# Redesigning a minibinder for a SpoIIAA family protein

The target is a SpoIIAA family protein from Reinekea, or possibly one domain of it: MSQAEGAMSDVTVVVLPPRFDFQHHVVFTASYENFIANPTSSTLQLNFAQVTYLDTSALGMLMLLAKKNSASNASAGLVIVGAFGSCREMLEIANMSSYFDIR

The starting design is a 69-residue minibinder: MSIIELLKEFLKTGDPDDIAEYYDMGEKVIEELVKLRKDGDDDELEELRELFEEFNGKFLEIFEKKYFN

The two are predicted to dock like this:
């Protein structure tokens, strides 16, 4: 199967934990920093399917990722998938669509 | 005092060394945005969303400075 038909070959996925807050900061940064430095795909996808809690500190972590990405040579596409319920509402209403394609 | 008025004052006078103040203000604004979305007052909703966009810019600067120098 060609790479053009496999969405996963053009996407790097970061799966977020059920509770996404500042305590996850080190793990979250580690999950994306190599991608930002040397992108292996055109898109970085944050999977929110397990996330049931996020707070204002998590918004800060997301915006920092977006800032680092925009400063990188390749400036990959940033995508959020799987967000639901109050977490999806918070992402949308807190203007995270300015930084991420929230699908 | 309305959340719009509180946020306007906060944007002028908020302490850039006090991240907890930013967490608190952010929570209040998000709660109000949820309420305005349900009530359907589009002018207030749009005004508060614009102010929160400015808040996010300031918050990111302070967040980065405090934790990532």
């Amino acid at each position: 199967m060609s790479q053009a038909e496999g969405a996963m070959s053009d996407v790097t996925v970061v799966v977020l934990p059920p509770r996404f807050d500042f305590q996850h900061h080190v793990v979250f940064t580690a999950s994306y920093e190599n991608f930002i430095a040397n992108p292996t795909s055109s898109t970085l996808q944050l999977n929110f399917a397990q996330v049931t809690y996020l707070d204002t500190s998590a918004l800060g972590m997301l915006m920092l990722l977006a800032k680092k990405n925009s400063a990188s040579n390749a400036s990959a596409g940033l995508v959020i998938v799987g967000a639901f319920g109050s977490c999806r509402e918070m992402l949308e209403i807190a203007n995270m669509s300015s930084y991420f394609d929230i699908r | 005092m309305s959340i719009i008025e509180l946020l306007k004052e906060f944007l002028k006078t908020g302490d850039p060394d006090d991240i907890a103040e930013y967490y608190d203000m952010g929570e209040k604004v998000i709660e109000e945005l949820v309420k305005l979305r349900k009530d359907g007052d589009d002018d207030e909703l749009e005004e508060l969303r614009e102010l929160f966009e400015e808040f996010n810019g300031k918050f990111l600067e302070i967040f980065e400075k405090k934790y990532f120098n």

All structures and outcomes here come from computation, not from experiment.

The binder meets the target with its second and third helices. On the second, Tyr23 rests against target Thr56 and Ser57, while Ile30, Leu33, Val34 and Arg37 cover the target helix bearing Glu89, Met90, Glu92 and Ile93. On the third, Arg49 and Asn56 hydrogen-bond to the target's Ile93–Asn95 stretch. Further along, binder Phe59, Leu60, Phe63, Tyr67 and Phe68 cover a largely nonpolar target surface formed by Phe22, His25, Gly60, Met61, Met63 and Leu64, and binder Glu64 forms a salt bridge with target Lys67.

Each round makes its swaps in the running best, initially this design, and is compared with it.

Round 1. With I30L and G57N, the design is predicted to bind more weakly. Binder Leu30 keeps isoleucine's contact with target Met90 and adds Leu59, while binder Asn57 grazes target Tyr99, where glycine had no steady partner. Binder Glu27 also gains hydrogen bonds to target Thr56. These gains do not explain the decline, and the starting design stays.

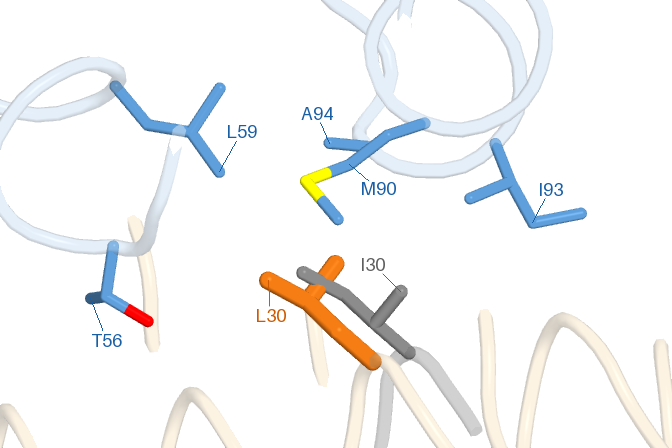
I30L near target Thr56, Leu59 and Met90, with the old side chain gray, the new one orange and target residues blue. Here and below, any dashes link polar atoms that lie close in one sampled model; some don't hold up in repeat predictions, and the text doesn't count them.

Round 2. R49K and N56L decrease predicted affinity. Binder Arg49 hydrogen-bonded to target Asn95 and the Ile93 backbone, but the shorter lysine only brushes Ile93. Binder Leu56 still touches target Met63, yet its nonpolar side chain cannot replace asparagine's hydrogen bond to the Ala94 backbone. Losing these polar links is the likely cost, and neither swap is kept.

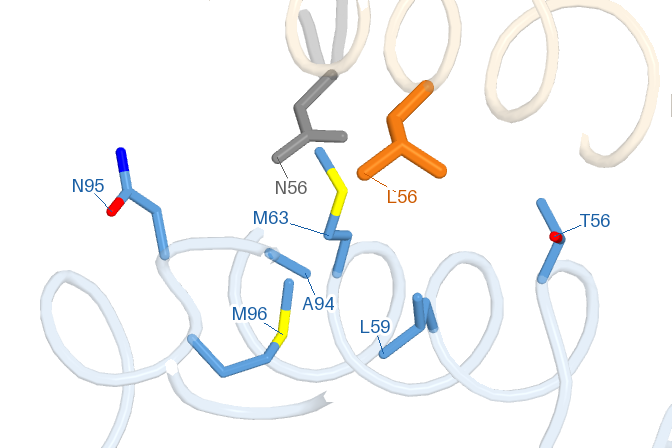
N56L among target Leu59, Met63, Ala94 and Asn95.

Round 3. The variant carrying R37E and N56L is expected to be a far weaker binder. It has no reliable pose, so only the old contacts offer clues. Binder Arg37 formed a salt bridge with target Glu92, which a glutamate would probably repel, and leucine again removes binder Asn56's hydrogen-bonding amide.

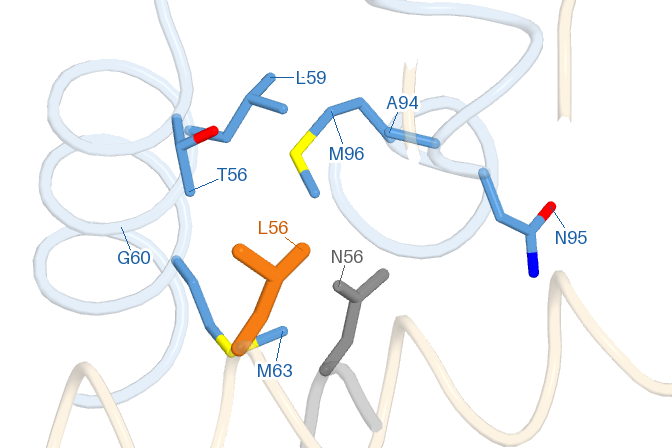
N56L beside target Gly60, Met63 and Ala94.

Round 4. After R49Y and N56F, predicted affinity decreases sharply, and the binder cannot be placed with confidence. Rigid aromatic rings replace the binder side chains that hydrogen-bonded to target Ile93, Ala94 and Asn95. They may both break those bonds and crowd the site.

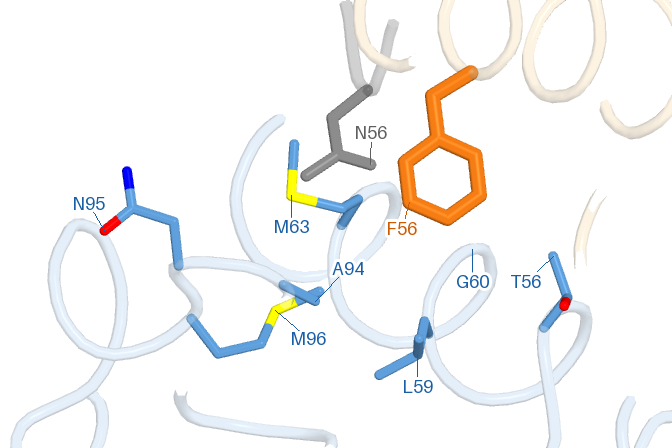
N56F with target Met63, Ala94, Asn95 and Met96.

Round 5. L60A and F68N give what is expected to be a weaker binder. Binder Leu60 spanned target Met63, Leu64 and Lys67, whereas alanine reaches only Leu64. Binder Phe68 lay against target His25 and Leu64, but asparagine just skims His25. A new hydrogen bond from binder Glu53 to target Tyr99 apparently cannot offset the lost nonpolar cover.

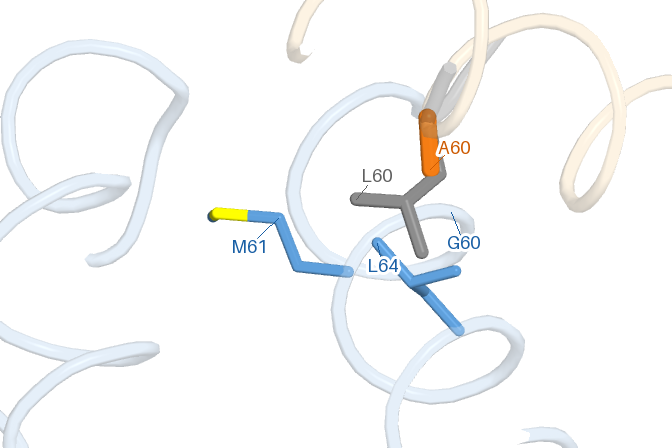
L60A near target Gly60, Met61 and Leu64, with the old binder laid onto the new pose.

Round 6. With L33M and Y67R, the design is predicted to bind much more weakly, and no dependable pose emerges. Binder Leu33 sat against target Ile93, and binder Tyr67 against target Phe22. Methionine is more flexible than leucine, and arginine brings a charge toward a nonpolar ring, so either could contribute.

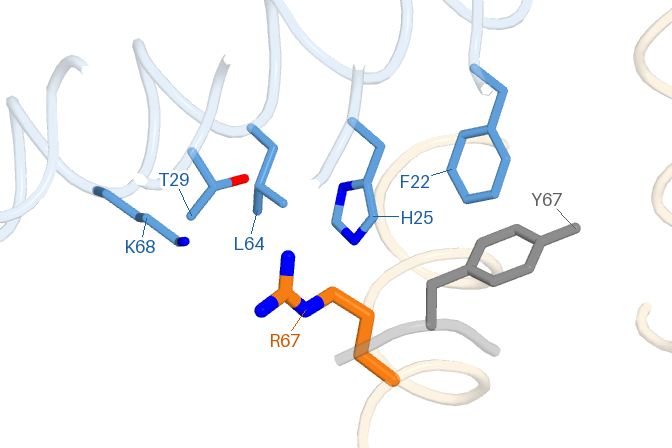
Y67R near target Phe22, His25 and Leu64, with the variant laid onto the earlier design's pose.

Round 7. R49L and F68M bring a large decrease in predicted affinity, leaving the binder's placement uncertain. Leucine cannot make binder Arg49's side-chain hydrogen bonds. Methionine stays nonpolar but lacks the flat ring that binder Phe68 set against target His25 and Leu64. Both ends of the third helix may therefore loosen.

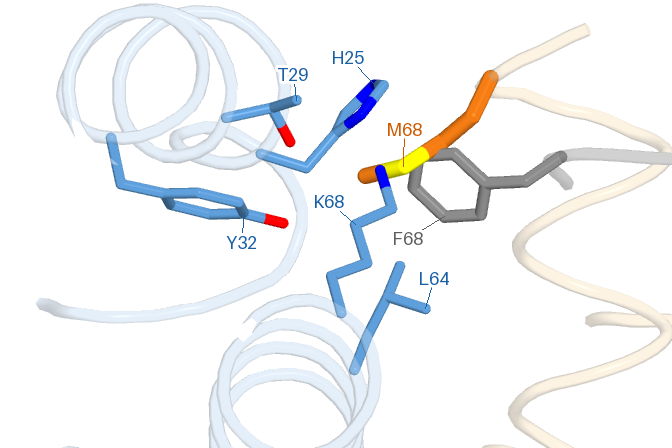
F68M beside target His25, Thr29 and Leu64.

Round 8. Y23Q and L60H are predicted to make the design bind far more weakly, again without a trustworthy pose. Glutamine removes the binder ring covering target Thr56 and Ser57. Histidine puts a polar ring where binder Leu60 met target Met63, Leu64 and Lys67, plausibly a poor match for their hydrocarbon surfaces. The starting design remains the running best.

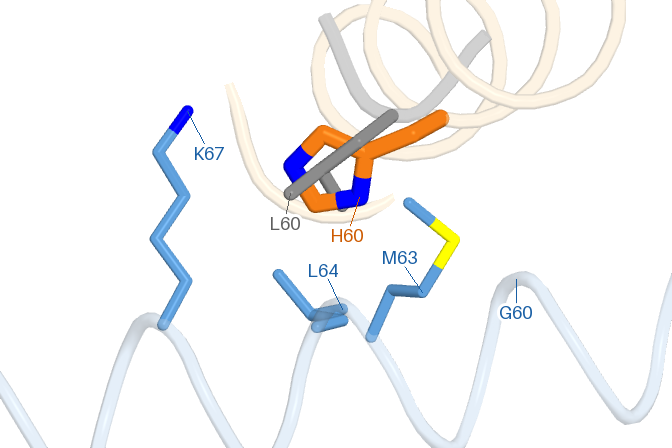
L60H among target Gly60, Met63, Leu64 and Lys67.

Round 9. With E53D and Y67Q, the design is predicted to bind more tightly. Binder Glu53 only grazed target Asn95 and Ser98, but the shorter aspartate settles against Asn95 and hydrogen-bonds to it. Binder Gln67 trades tyrosine's packing on target Phe22 for light touches on Phe22, His25 and Leu64. The new hydrogen bond is a plausible cause, though the swaps cannot be separated. Both enter the running best.

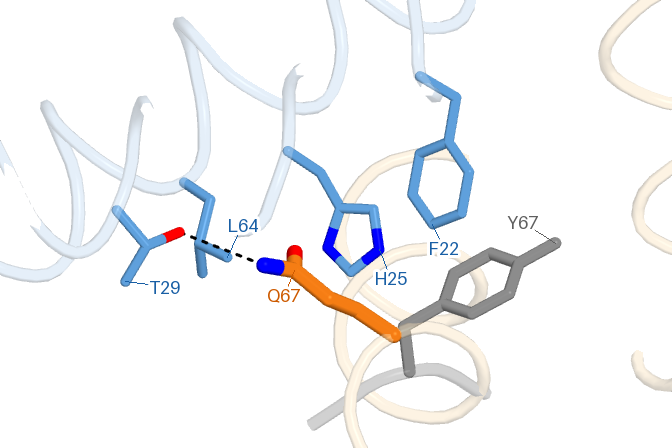
Y67Q beside target Phe22, His25, Thr29 and Leu64.

Round 10. Y23D and E27A decrease predicted affinity steeply. Binder Asp23 hydrogen-bonds to target Ser57, but gives up tyrosine's packing and sits close to target Asp55, where like charges probably repel. Binder Ala27, like the glutamate before it, scarcely meets target Thr56. Farther away, binder Arg49, Asp53 and Asn56 lose hydrogen bonds to target Ala94 or Asn95, suggesting that the disturbance spreads. The swaps are dropped.

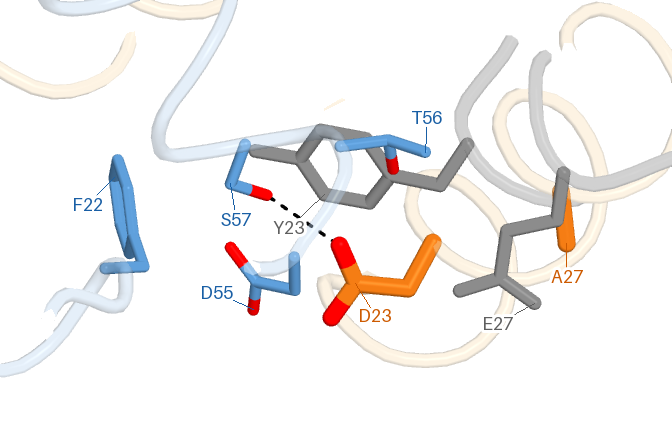
Y23D and E27A near target Asp55, Thr56 and Ser57.

Round 11. R37L and R49M yield what is expected to be a much weaker binder, with no convincing pose. In the running best, binder Arg37 leans on target Ile93, and binder Arg49 hydrogen-bonds to Ile93 and Asn95. The nonpolar replacements remove hydrogen-bond donors and positive charge near acidic target Glu92, which may explain the result.

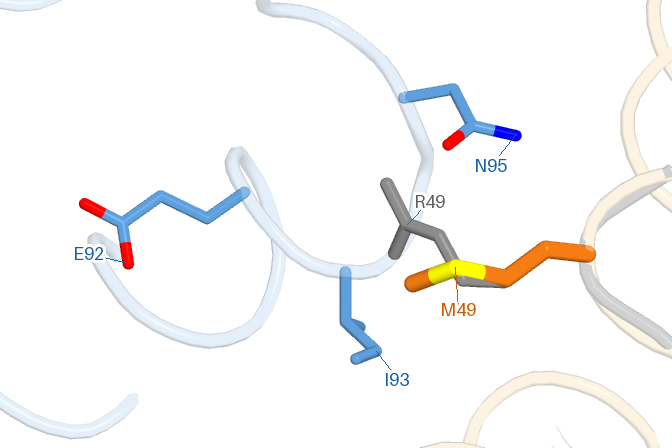
R49M near target Glu92, Ile93 and Asn95, with the variant laid onto the earlier design's pose.

Round 12. With I30L and V34M, predicted affinity increases greatly. Binder Leu30 extends from target Met90 to Thr56 and Leu59. Binder Met34, longer than valine, spreads from target Glu89 to Ser86 and Met90. Binder Arg37 also gains a hydrogen bond to the target Glu89 backbone, and binder Leu45 meets target Ile93. Fuller packing seems to outweigh a new approach of binder Glu27 to like-charged target Asp55. I30L was also in round 1's weaker prediction, so its companion swaps appear to matter. This variant becomes the running best.

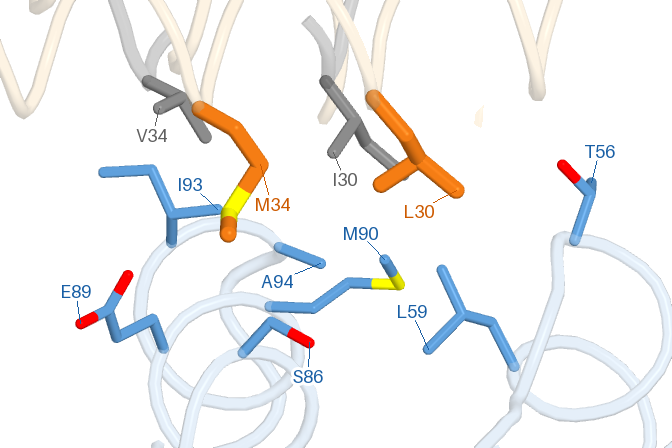
I30L and V34M among target Thr56, Leu59, Ser86, Glu89 and Met90.

Round 13. After T13S and N56L, the design is predicted to bind far more weakly. Binder position 13, on the first helix, has no steady target contact with either side chain. Binder Leu56 keeps target Met63 but forfeits the hydrogen bond to the Ala94 backbone, and binder Tyr23, Arg37 and Phe59 also lose contacts. N56L is the likelier cause, although T13S could affect the fold.

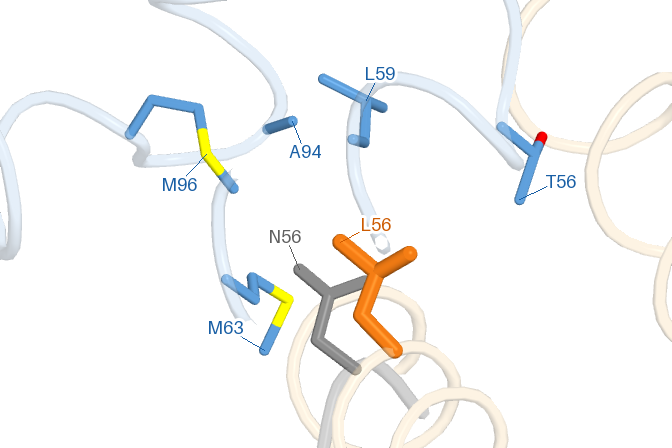
N56L beside target Leu59, Met63 and Ala94.

Round 14. Predicted affinity decreases with R49K and Q67L. Binder Arg49 by now hydrogen-bonds to target Asn95 and the backbones of Glu92 and Ile93, whereas lysine merely rests on Ile93. Binder Leu67 adds target His25 to its Phe22 contact, but binder Leu30, Met34 and Arg37 lose some of their hold. Lysine's compact amine apparently cannot stand in for arginine's broad guanidinium group.

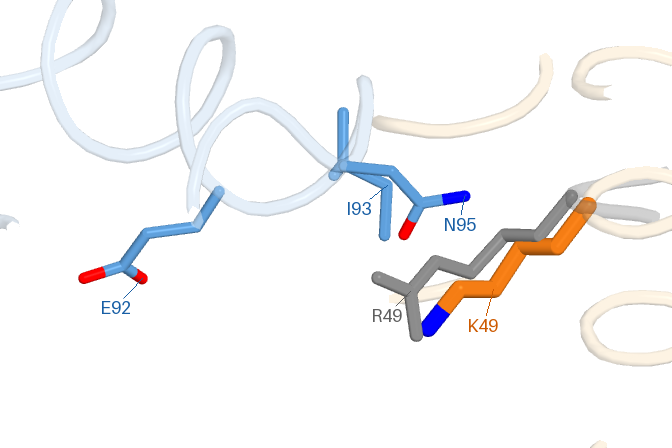
R49K next to target Glu92, Ile93 and Asn95.

Round 15. The design with F63V and Q67M is expected to be a weaker binder. Binder Phe63 covered target Phe22, Gly60, Met61 and Leu64, and the smaller valine retains only Gly60 and Leu64. Binder Met67 reaches beyond target Phe22 to His25, Met61 and Leu64, but this flexible chain seemingly does not make up for the missing ring.

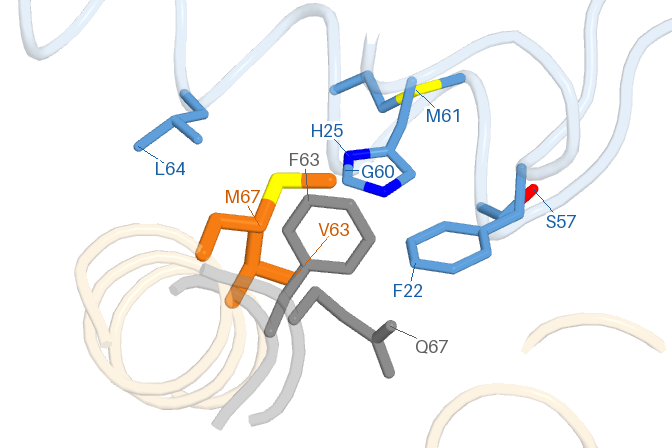
F63V and Q67M over target Phe22, His25, Gly60, Met61 and Leu64.

Round 16. L30W and F68R cause a large decrease in predicted affinity, and the pose is unresolved. Tryptophan may be too bulky for the space binder Leu30 fills among target Thr56, Leu59 and Met90. Arginine replaces binder Phe68's ring on target His25 and Leu64 with a charged chain that probably suits them less.

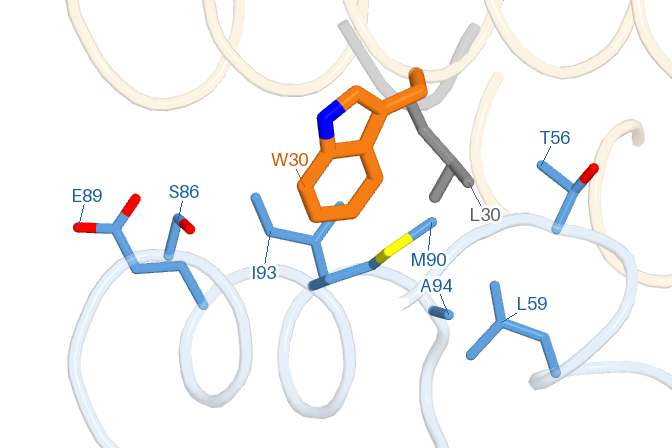
L30W among target Thr56, Leu59, Met90 and Ile93.

Round 17. With L33Y and R49Q, the design is predicted to bind much more weakly. Binder Tyr33 meets target Ile93, as leucine did. Binder Gln49, shorter than arginine and uncharged, only brushes target Glu92, Ile93 and Asn95. Its lost hydrogen bonds, together with contacts shed by binder Leu30, Met34 and Arg37, likely account for the decline.

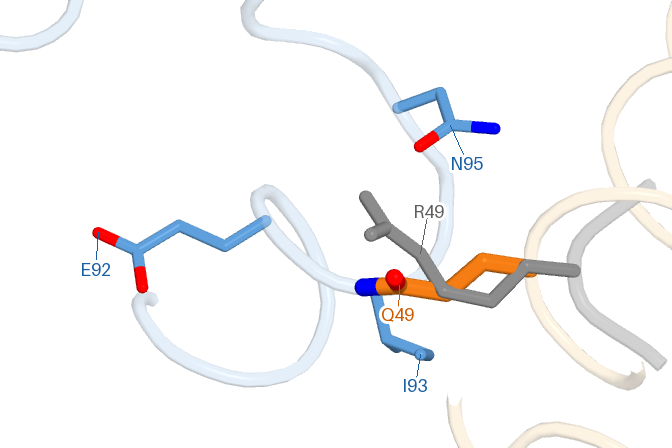
R49Q near target Glu92, Ile93 and Asn95.

The overall best is the round 12 design, carrying I30L, V34M, E53D and Y67Q. It has a confidently modelled interface and is predicted to bind far more tightly than the start: MSIIELLKEFLKTGDPDDIAEYYDMGEKVLEELMKLRKDGDDDELEELRELFDEFNGKFLEIFEKKQFN

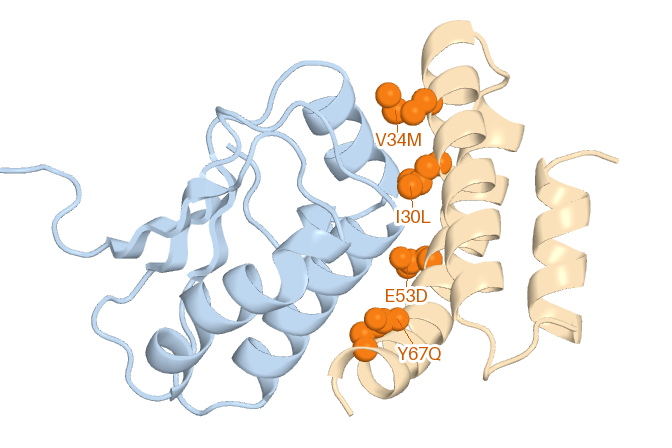
The final complex, with the target pale blue, the binder pale orange and side chains that differ from the start as orange spheres.

What does this target want from a binder? Because the swaps came in pairs, lessons about single positions are inferences. The predictions favor flexible, medium-sized nonpolar side chains around target Met90 and Ile93, supplied by binder Leu30, Leu33 and Met34. Around target Gly60, Met63 and Leu64, they favor keeping the broad cover of binder Phe59, Leu60, Phe63 and Phe68. Binder Tyr23 suits target Thr56 and Ser57, while binder position 67 can do without a ring, accepting glutamine.

Along the target's Glu92–Asn95 stretch, the predictions favor precise polar partners: binder Arg37 for a salt bridge, Arg49 and Asn56 for hydrogen bonds to the target backbone, and Asp53 for Asn95. Every variant that replaced Arg49 or Asn56 is predicted to bind more weakly, even with lysine at 49. The predictions also argue against acids at binder positions 23 and 37, bulky rings at 30 and 33, and smaller or more polar side chains at 60, 63 and 68.